Side-chain substitutions in a nanobody against an antibiotic biosynthesis monooxygenase

The target is a protein from Sulfolobaceae annotated as an antibiotic biosynthesis monooxygenase, and the sequence used here may be one domain of it.

Target sequence: MVSAIITYKVKSEKIKDFEEKAMAMIGLLRKNAKGLNDIKLYRNVEDFTEYIIYMEWENITELMEFPFYSYFKDIMEYGSKNVLIEKPKLRILG

Starting nanobody: QVQLVESGGGLVQAEGSLRLSCLVSGDPSNNYSLGWYRQAPGKQREFVARIDFNGNASYADSVRGRFTISKDNSKKTLYLQMGSLQPEDTAVYYCRLFDSVSYWGQGTQVTVSS

Structure prediction before any mutation:
């Protein structure tokens, strides 16, 4: 079992758009992804533009492969161009 | 529903070459990704190579420069051309397809003798 976080920095005018799309994507992962044990979205209460998605996966392979499910094709491009200040940062916790 | 059938495995001498095929049947979306994975005896299954939904190929460091992934959309077939094979490449090789869910093939054995 492996845990990871992804940190997001969101344009302040896009916060509702980010939360809506993040919850939709989390829903798709919960329904369809192999080896996902847990996923949660957190917001920094001291900086409302900063979010963390926490994940637990059965193994490192499933963790590294989740972006290749078909529903990620358009969402990642849209997010990087329209919603995020910077590229998301992945950190594997072990 | 999608099904994957691997073929082309076998016994080969070190430094030899082998081509694996994965026949894709069923009706995947237009946005699927395809890849090869392998599992050696007593080890965890590991990533080998992938063609993502944008057509970009990626390789594990251990096979980069020796293996080539490709697909033929008219034949609905994914290929793995394996060159400069070594005994440590011995494994069961699996095809995997990512659509909304993922699918695995049953695997094909590759054995590289010294």
């Amino acid at each position: 079992m492996v845990s990871a976080i992804i940190t997001y920095k969101v344009k302040s005018e896009k916060i509702k758009d980010f939360e809506e799309k993040a919850m939709a994507m989390i829903g798709l992962l919960r329904k369809n992804a192999k080896g996902l044990n847990d996923i949660k979205l957190y917001r920094n209460v001291e900086d409302f533009t900063e979010y963390i998605i926490y994940m637990e996966w059965e193994n490192i392979t499933e963790l590294m492969e989740f972006p290749f499910y078909s529903y990620f094709k358009d969402i990642m491009e849209y997010g990087s161009k329209n919603v995020l200040i910077e590229k998301p940062k992945l950190r594997i916790l072990g | 529903q999608v099904q994957l059938v691997e073929s082309g495995g076998g016994l080969v001498q070190a430094e030899g070459s082998l081509r694996l095929s994965c026949l894709v049947s069923g009706d995947p979306s237009n946005n699927y990704s395809l890849g090869w994975y392998r599992q050696a005896p007593g080890k965890q299954r590991e990533f080998v190579a992938r063609i993502d939904f944008n057509g970009n190929a990626s390789y594990a460091d251990s096979v980069r420069g020796r293996f080539t992934i490709s697909k033929d959309n008219s034949k609905k077939t994914l290929y793995l051309q394996m060159g400069s094979l070594q005994p440590e490449d011995t494994a069961v090789y699996y095809c995997r397809l990512f659509d909304s869910v993922s699918y695995w093939g049953q695997g094909t054995q590759v054995t590289v003798s010294s």

The site is mostly helical. It includes the target's acidic E62 and E65, a run of aromatic and polar residues from F68 to K73, and the nearby N32. The nanobody meets it with all three CDR loops and with its framework residue Y37. Numbering is sequential along each chain and follows no antibody scheme.

All structures and binding effects here are computational estimates that only experiments could confirm. Each mutant is built on, and compared with, the best design so far, called the template. Substitutions are always in the nanobody.

The first mutant is S29->G, in CDR1, where the serine only grazes the target's S70. The result is a predicted loss. Glycine makes no lasting contact with the target, and its extra backbone freedom may make the loop harder to hold in shape.

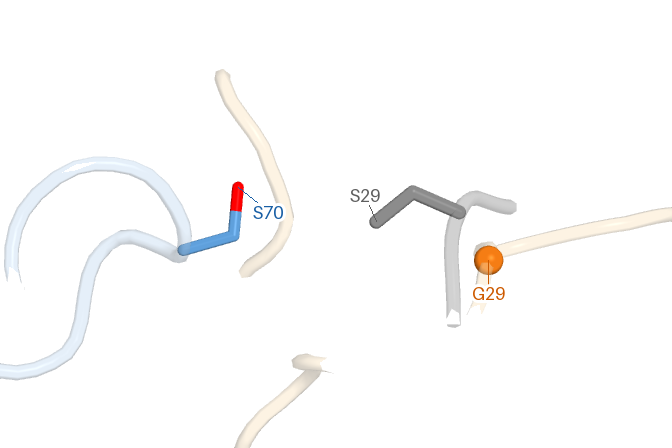
S29->G near the target's S70, with the old side chain in gray, the new one in orange and target residues in blue. Here and below, any dashes link polar atoms that lie close in one sampled model; the description keeps to bonds found in a majority of the models.

D99->Y changes a CDR3 aspartate that makes hydrogen bonds to the target's S70 through both its backbone and its side chain. This mutant is predicted to bind far more weakly, and it cannot be placed reliably on the target. A bulky ring probably cannot reproduce the short, closely fitted polar contact of the carboxylate.

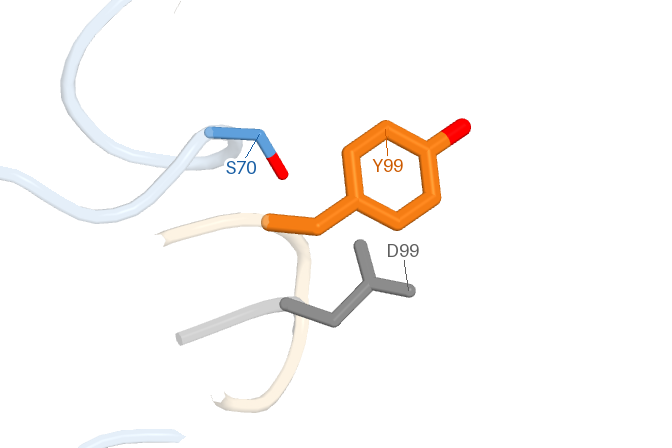
D99->Y beside the target's S70.

R96, also in CDR3, forms a salt bridge with the target's E62. Substituting it, R96->Y, is computed to be strongly unfavorable, and no dependable binding mode emerges. Tyrosine removes a positive charge from in front of an acidic patch, which is the likely cost.

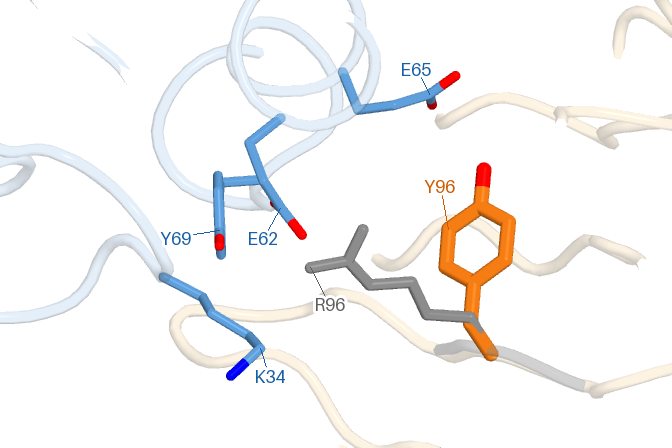
R96->Y laid onto the template's pose, with the target's K34, E62, E65 and Y69.

In CDR1, N31->L replaces an asparagine that lies against the target's S70 and K73 and makes a hydrogen bond to the lysine. A large loss is predicted, with the position of the nanobody left uncertain. Leucine is close to asparagine in size but has no polar group, so it probably suits these polar neighbors poorly.

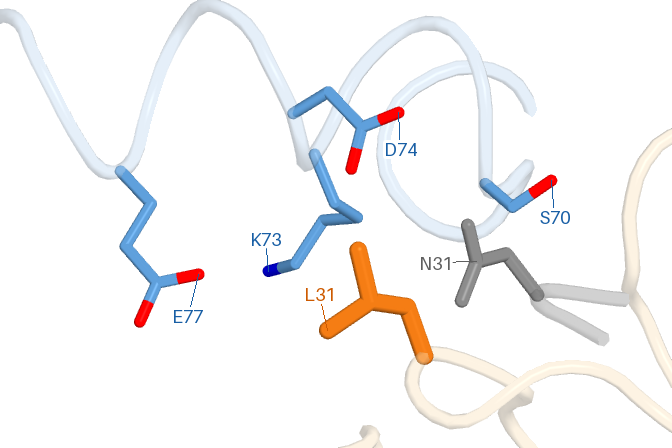
N31->L among the target's S70, K73, D74 and E77.

R96->K puts a different basic residue in place of the arginine paired with the target's E62. The mutant is predicted to bind more weakly. The lysine pairs with the target's E65 instead, and other nanobody contacts shift: R50 loses its salt bridge to E65, Y37 no longer rests against that glutamate, and V101 leaves the target's N32, while S33 gains a contact with the target's F68.

Lysine does less damage than tyrosine, which suggests that charge helps. Arginine's reach may also be needed, so that each glutamate keeps its own partner.

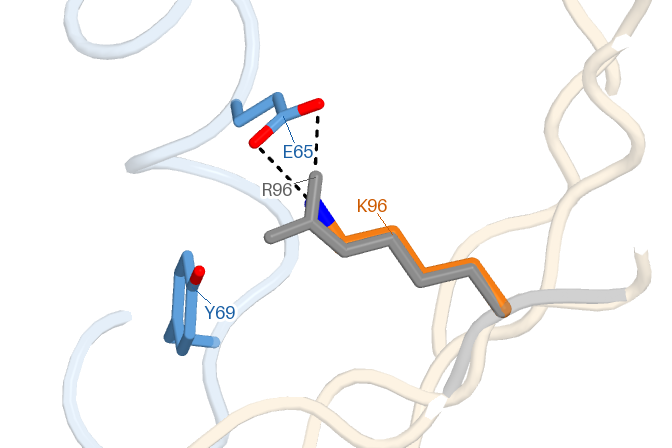
R96->K with the target's E65 and Y69, the template nanobody laid onto the new pose.

The next mutant is F53->M/V101->Y. In CDR2, F53 sits against the target's F68, F72 and K73, and in CDR3, V101 touches the target's N32. Together the substitutions are computed to be highly unfavorable and give no trustworthy model of the complex. Losing a ring from the aromatic cluster could be responsible, as could crowding near N32, but the two effects cannot be separated.

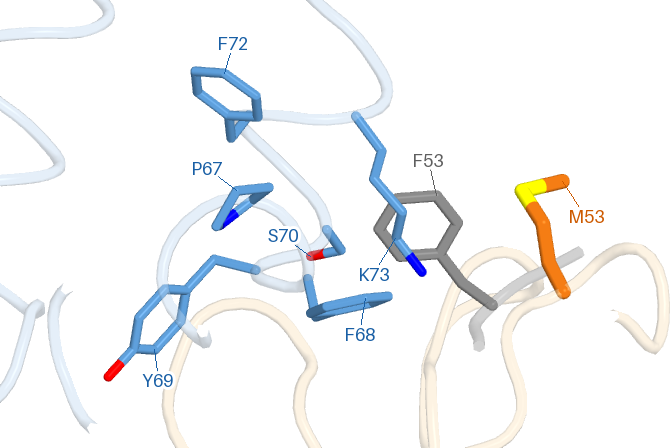
F53->M with the target's P67, F68, Y69, S70, F72 and K73.

D99->S offers a small hydroxyl in place of the carboxylate that bonds to the target's S70. The predicted loss is large, and the mutant finds no convincing orientation. Bulk therefore cannot be the whole explanation at this position. The aspartate's charge or hydrogen-bond geometry seems to matter as well.

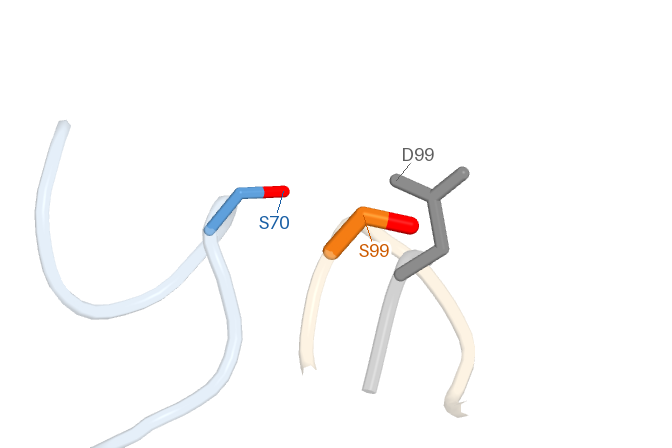
D99->S next to the target's S70.

S29->H/F98->Y alters two loops. S29 brushes the target's S70, while F98 in CDR3 nestles among the target's E65, F68 and Y69. The pair is predicted to bind much more weakly. With no reliable structure to inspect and two changes made at once, the loss cannot be assigned to either substitution.

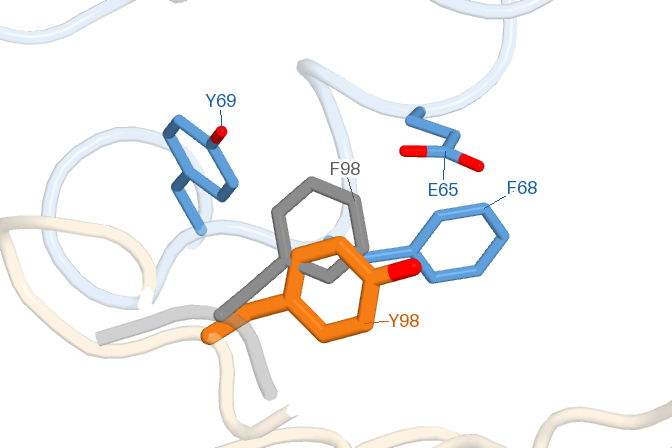
F98->Y with the target's E65, F68 and Y69.

F53->W enlarges the ring that contacts the target's F68, F72 and K73. It is computed to be very unfavorable. Tryptophan keeps F68 and K73 and adds a hydrogen bond to the target's E77, but loses F72. The larger ring apparently sits differently in the aromatic cluster, and a new hydrogen bond need not make up for a poorer fit.

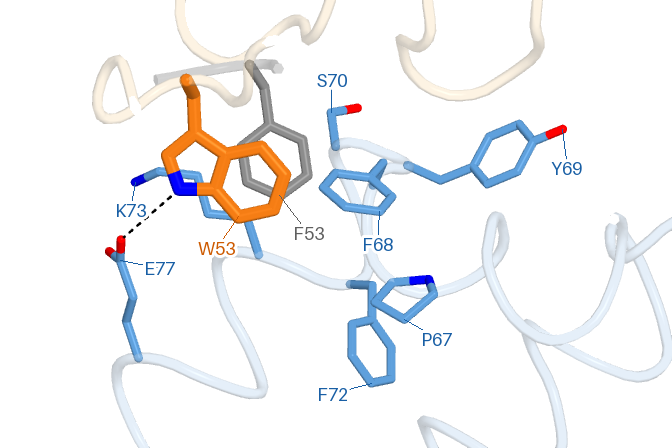
F53->W with the target's P67, F68, Y69, S70, F72, K73 and E77.

D99->A trims the aspartate bonded to the target's S70 down to a methyl group. This brings a predicted loss. Both backbone hydrogen bonds survive and only the side-chain bond disappears, which suggests that the carboxylate makes a contribution of its own. The contacts do not explain why alanine is tolerated better than serine.

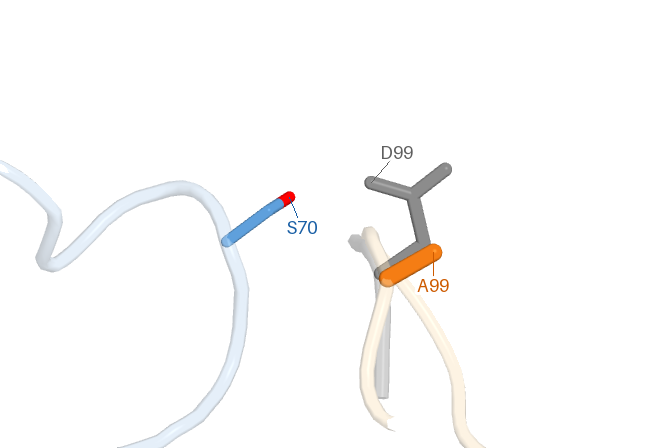
D99->A facing the target's S70.

N31->Y places a tyrosine where the asparagine touches the target's S70 and bonds to its K73. Binding is predicted to be far weaker, and the complex cannot be modelled with confidence. Tyrosine can form hydrogen bonds, but its hydroxyl lies much farther from the backbone. Taken with the leucine result, this points to a need for a compact polar group.

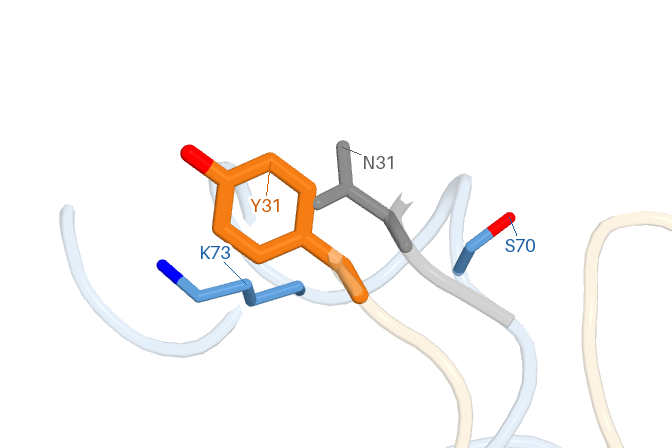
N31->Y beside the target's S70 and K73.

S33 in CDR1 makes a hydrogen bond to the backbone of the target's F68. The substitution S33->L carries a large predicted loss and leaves the binding mode unresolved. Leucine has no hydroxyl for that bond and is probably too big to sit so close to the target's main chain.

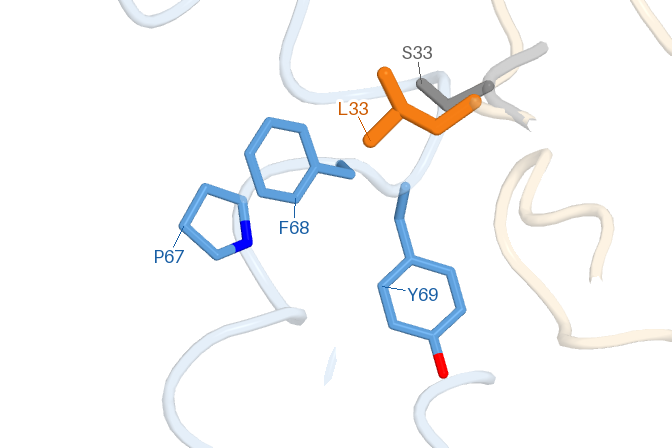
S33->L laid onto the template's pose, with the target's P67, F68 and Y69.

F53->Y adds a hydroxyl to the ring lying against the target's F68, F72 and K73. The mutant is predicted to bind more tightly and becomes the template. Tyrosine retains all three contacts and adds a hydrogen bond to the backbone of the target's P67. Unlike tryptophan, it seems to gain a polar contact without disturbing the fit of the ring.

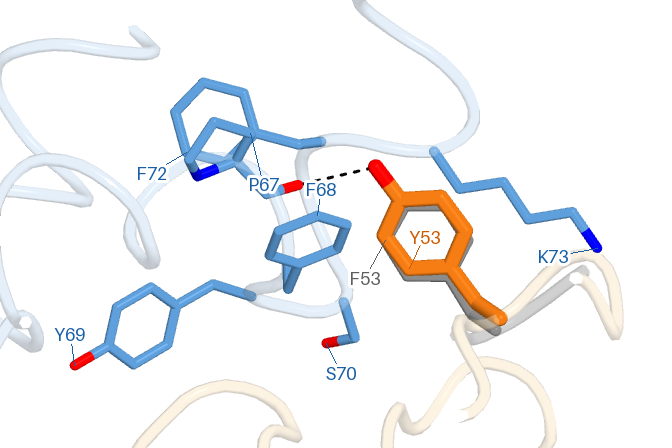
F53->Y with the target's P67, F68, Y69, S70, F72 and K73.

S100->Y/S102->W changes two CDR3 serines. S100 touches the target's Y71 and bonds through its backbone to the target's S70, while S102 rests against the target's Y69. The combination is computed to be strongly unfavorable, and no credible complex results. Two large rings may overfill the space beside the target's tyrosines, though either one alone could be the cause.

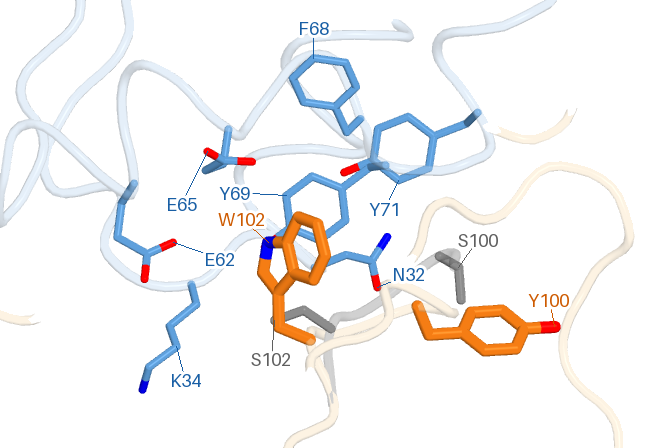
S100->Y/S102->W laid onto the template's pose, with the target's N32, K34, E62, E65, F68, Y69 and Y71.

S100->V puts a branched, nonpolar side chain in place of the serine that meets the target's S70 and Y71. The outcome is a predicted gain, and the substitution joins Y53 in the template. Valine preserves the backbone bond and the Y71 contact, and also reaches the target's N32. Because that bond needs no serine hydroxyl, the side chain is probably free to fill a little more space.

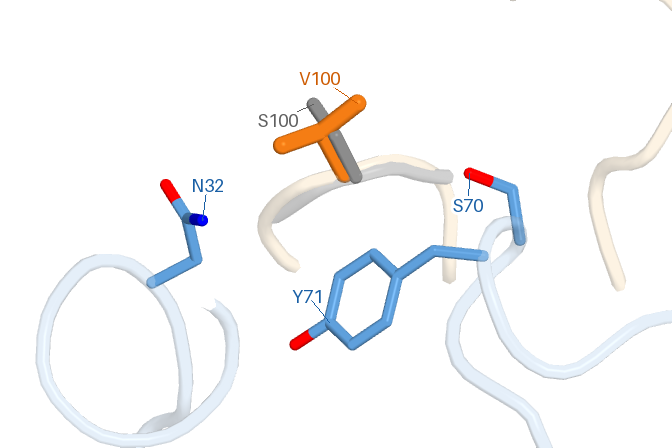
S100->V with the target's N32, S70 and Y71.

A57->I/F98->Y combines a CDR2 position that has no lasting target contact with the CDR3 ring set among the target's E65, F68 and Y69. The pair is computed to be favorable, and both substitutions enter the template. I57 still makes no steady contact, while Y98 keeps all three neighbors and adds a hydrogen bond to E65.

That bond is a plausible source of the gain, but neither substitution is tested alone, and I57 could act indirectly. The result also suggests that S29->H, or the different template, lay behind the earlier predicted loss involving Y98.

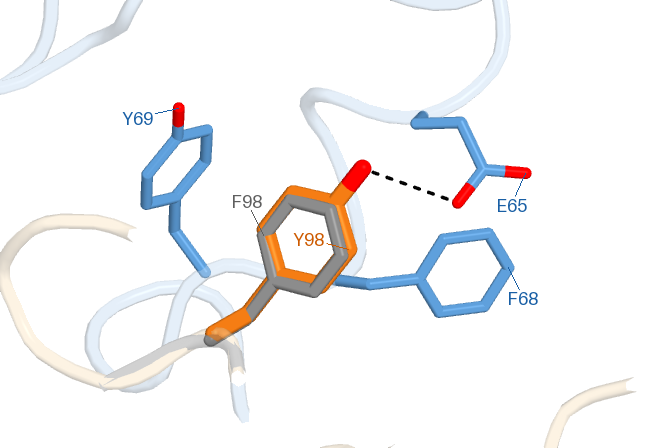
F98->Y among the target's E65, F68 and Y69.

D52->I replaces a CDR2 aspartate that lies against the target's F68. The mutant is predicted to bind much more weakly. Isoleucine still touches F68, so the contacts do not account for the result. The aspartate may help to shape its own loop, a role that a hydrophobic residue could not take over.

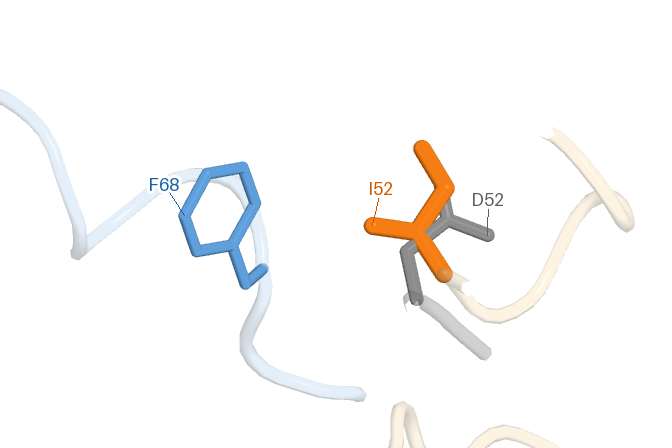
D52->I against the target's F68.

The best design overall carries F53->Y/A57->I/F98->Y/S100->V. It is predicted to bind far more tightly than the starting nanobody, and its interface is modelled with confidence. In that model, Y53 also touches the target's Y69, and N31 stays against the target's S70 and K73 without its original hydrogen bond.

Final nanobody: QVQLVESGGGLVQAEGSLRLSCLVSGDPSNNYSLGWYRQAPGKQREFVARIDYNGNISYADSVRGRFTISKDNSKKTLYLQMGSLQPEDTAVYYCRLYDVVSYWGQGTQVTVSS

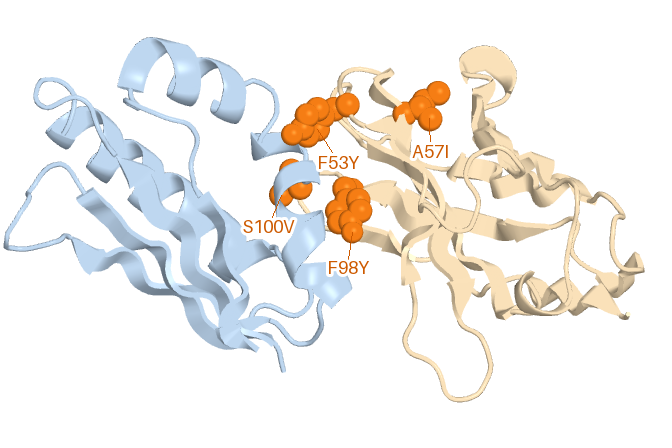
The whole final complex, with the target in pale blue, the nanobody in pale orange and the side chains that differ from the start as orange spheres.

For this target, the predictions favor a binder that surrounds the aromatic patch at F68 and Y69 while satisfying the polar groups beside it. Tyrosine suits nanobody position 53, where it covers the patch and bonds to the backbone of the target's P67. It also fits at 98, bonding to the target's E65, although its support there comes only together with I57. A compact hydrophobic residue, valine, is favored at 100, between the target's N32 and Y71.

Around that core, the predictions favor keeping arginine at nanobody position 96 for the target's E62, with R50 and Y37 serving the target's E65. They also favor short polar residues at the close contacts: D99 at the target's S70, N31 at its S70 and K73, and S33 and D52 at its F68. They argue against bulky or nonpolar replacements at these polar positions, tryptophan at 53, glycine at 29 and large rings at both 100 and 102. Even lysine for arginine at 96 is disfavored. The predicted gains come with modest additions that keep the existing contacts and make a new one.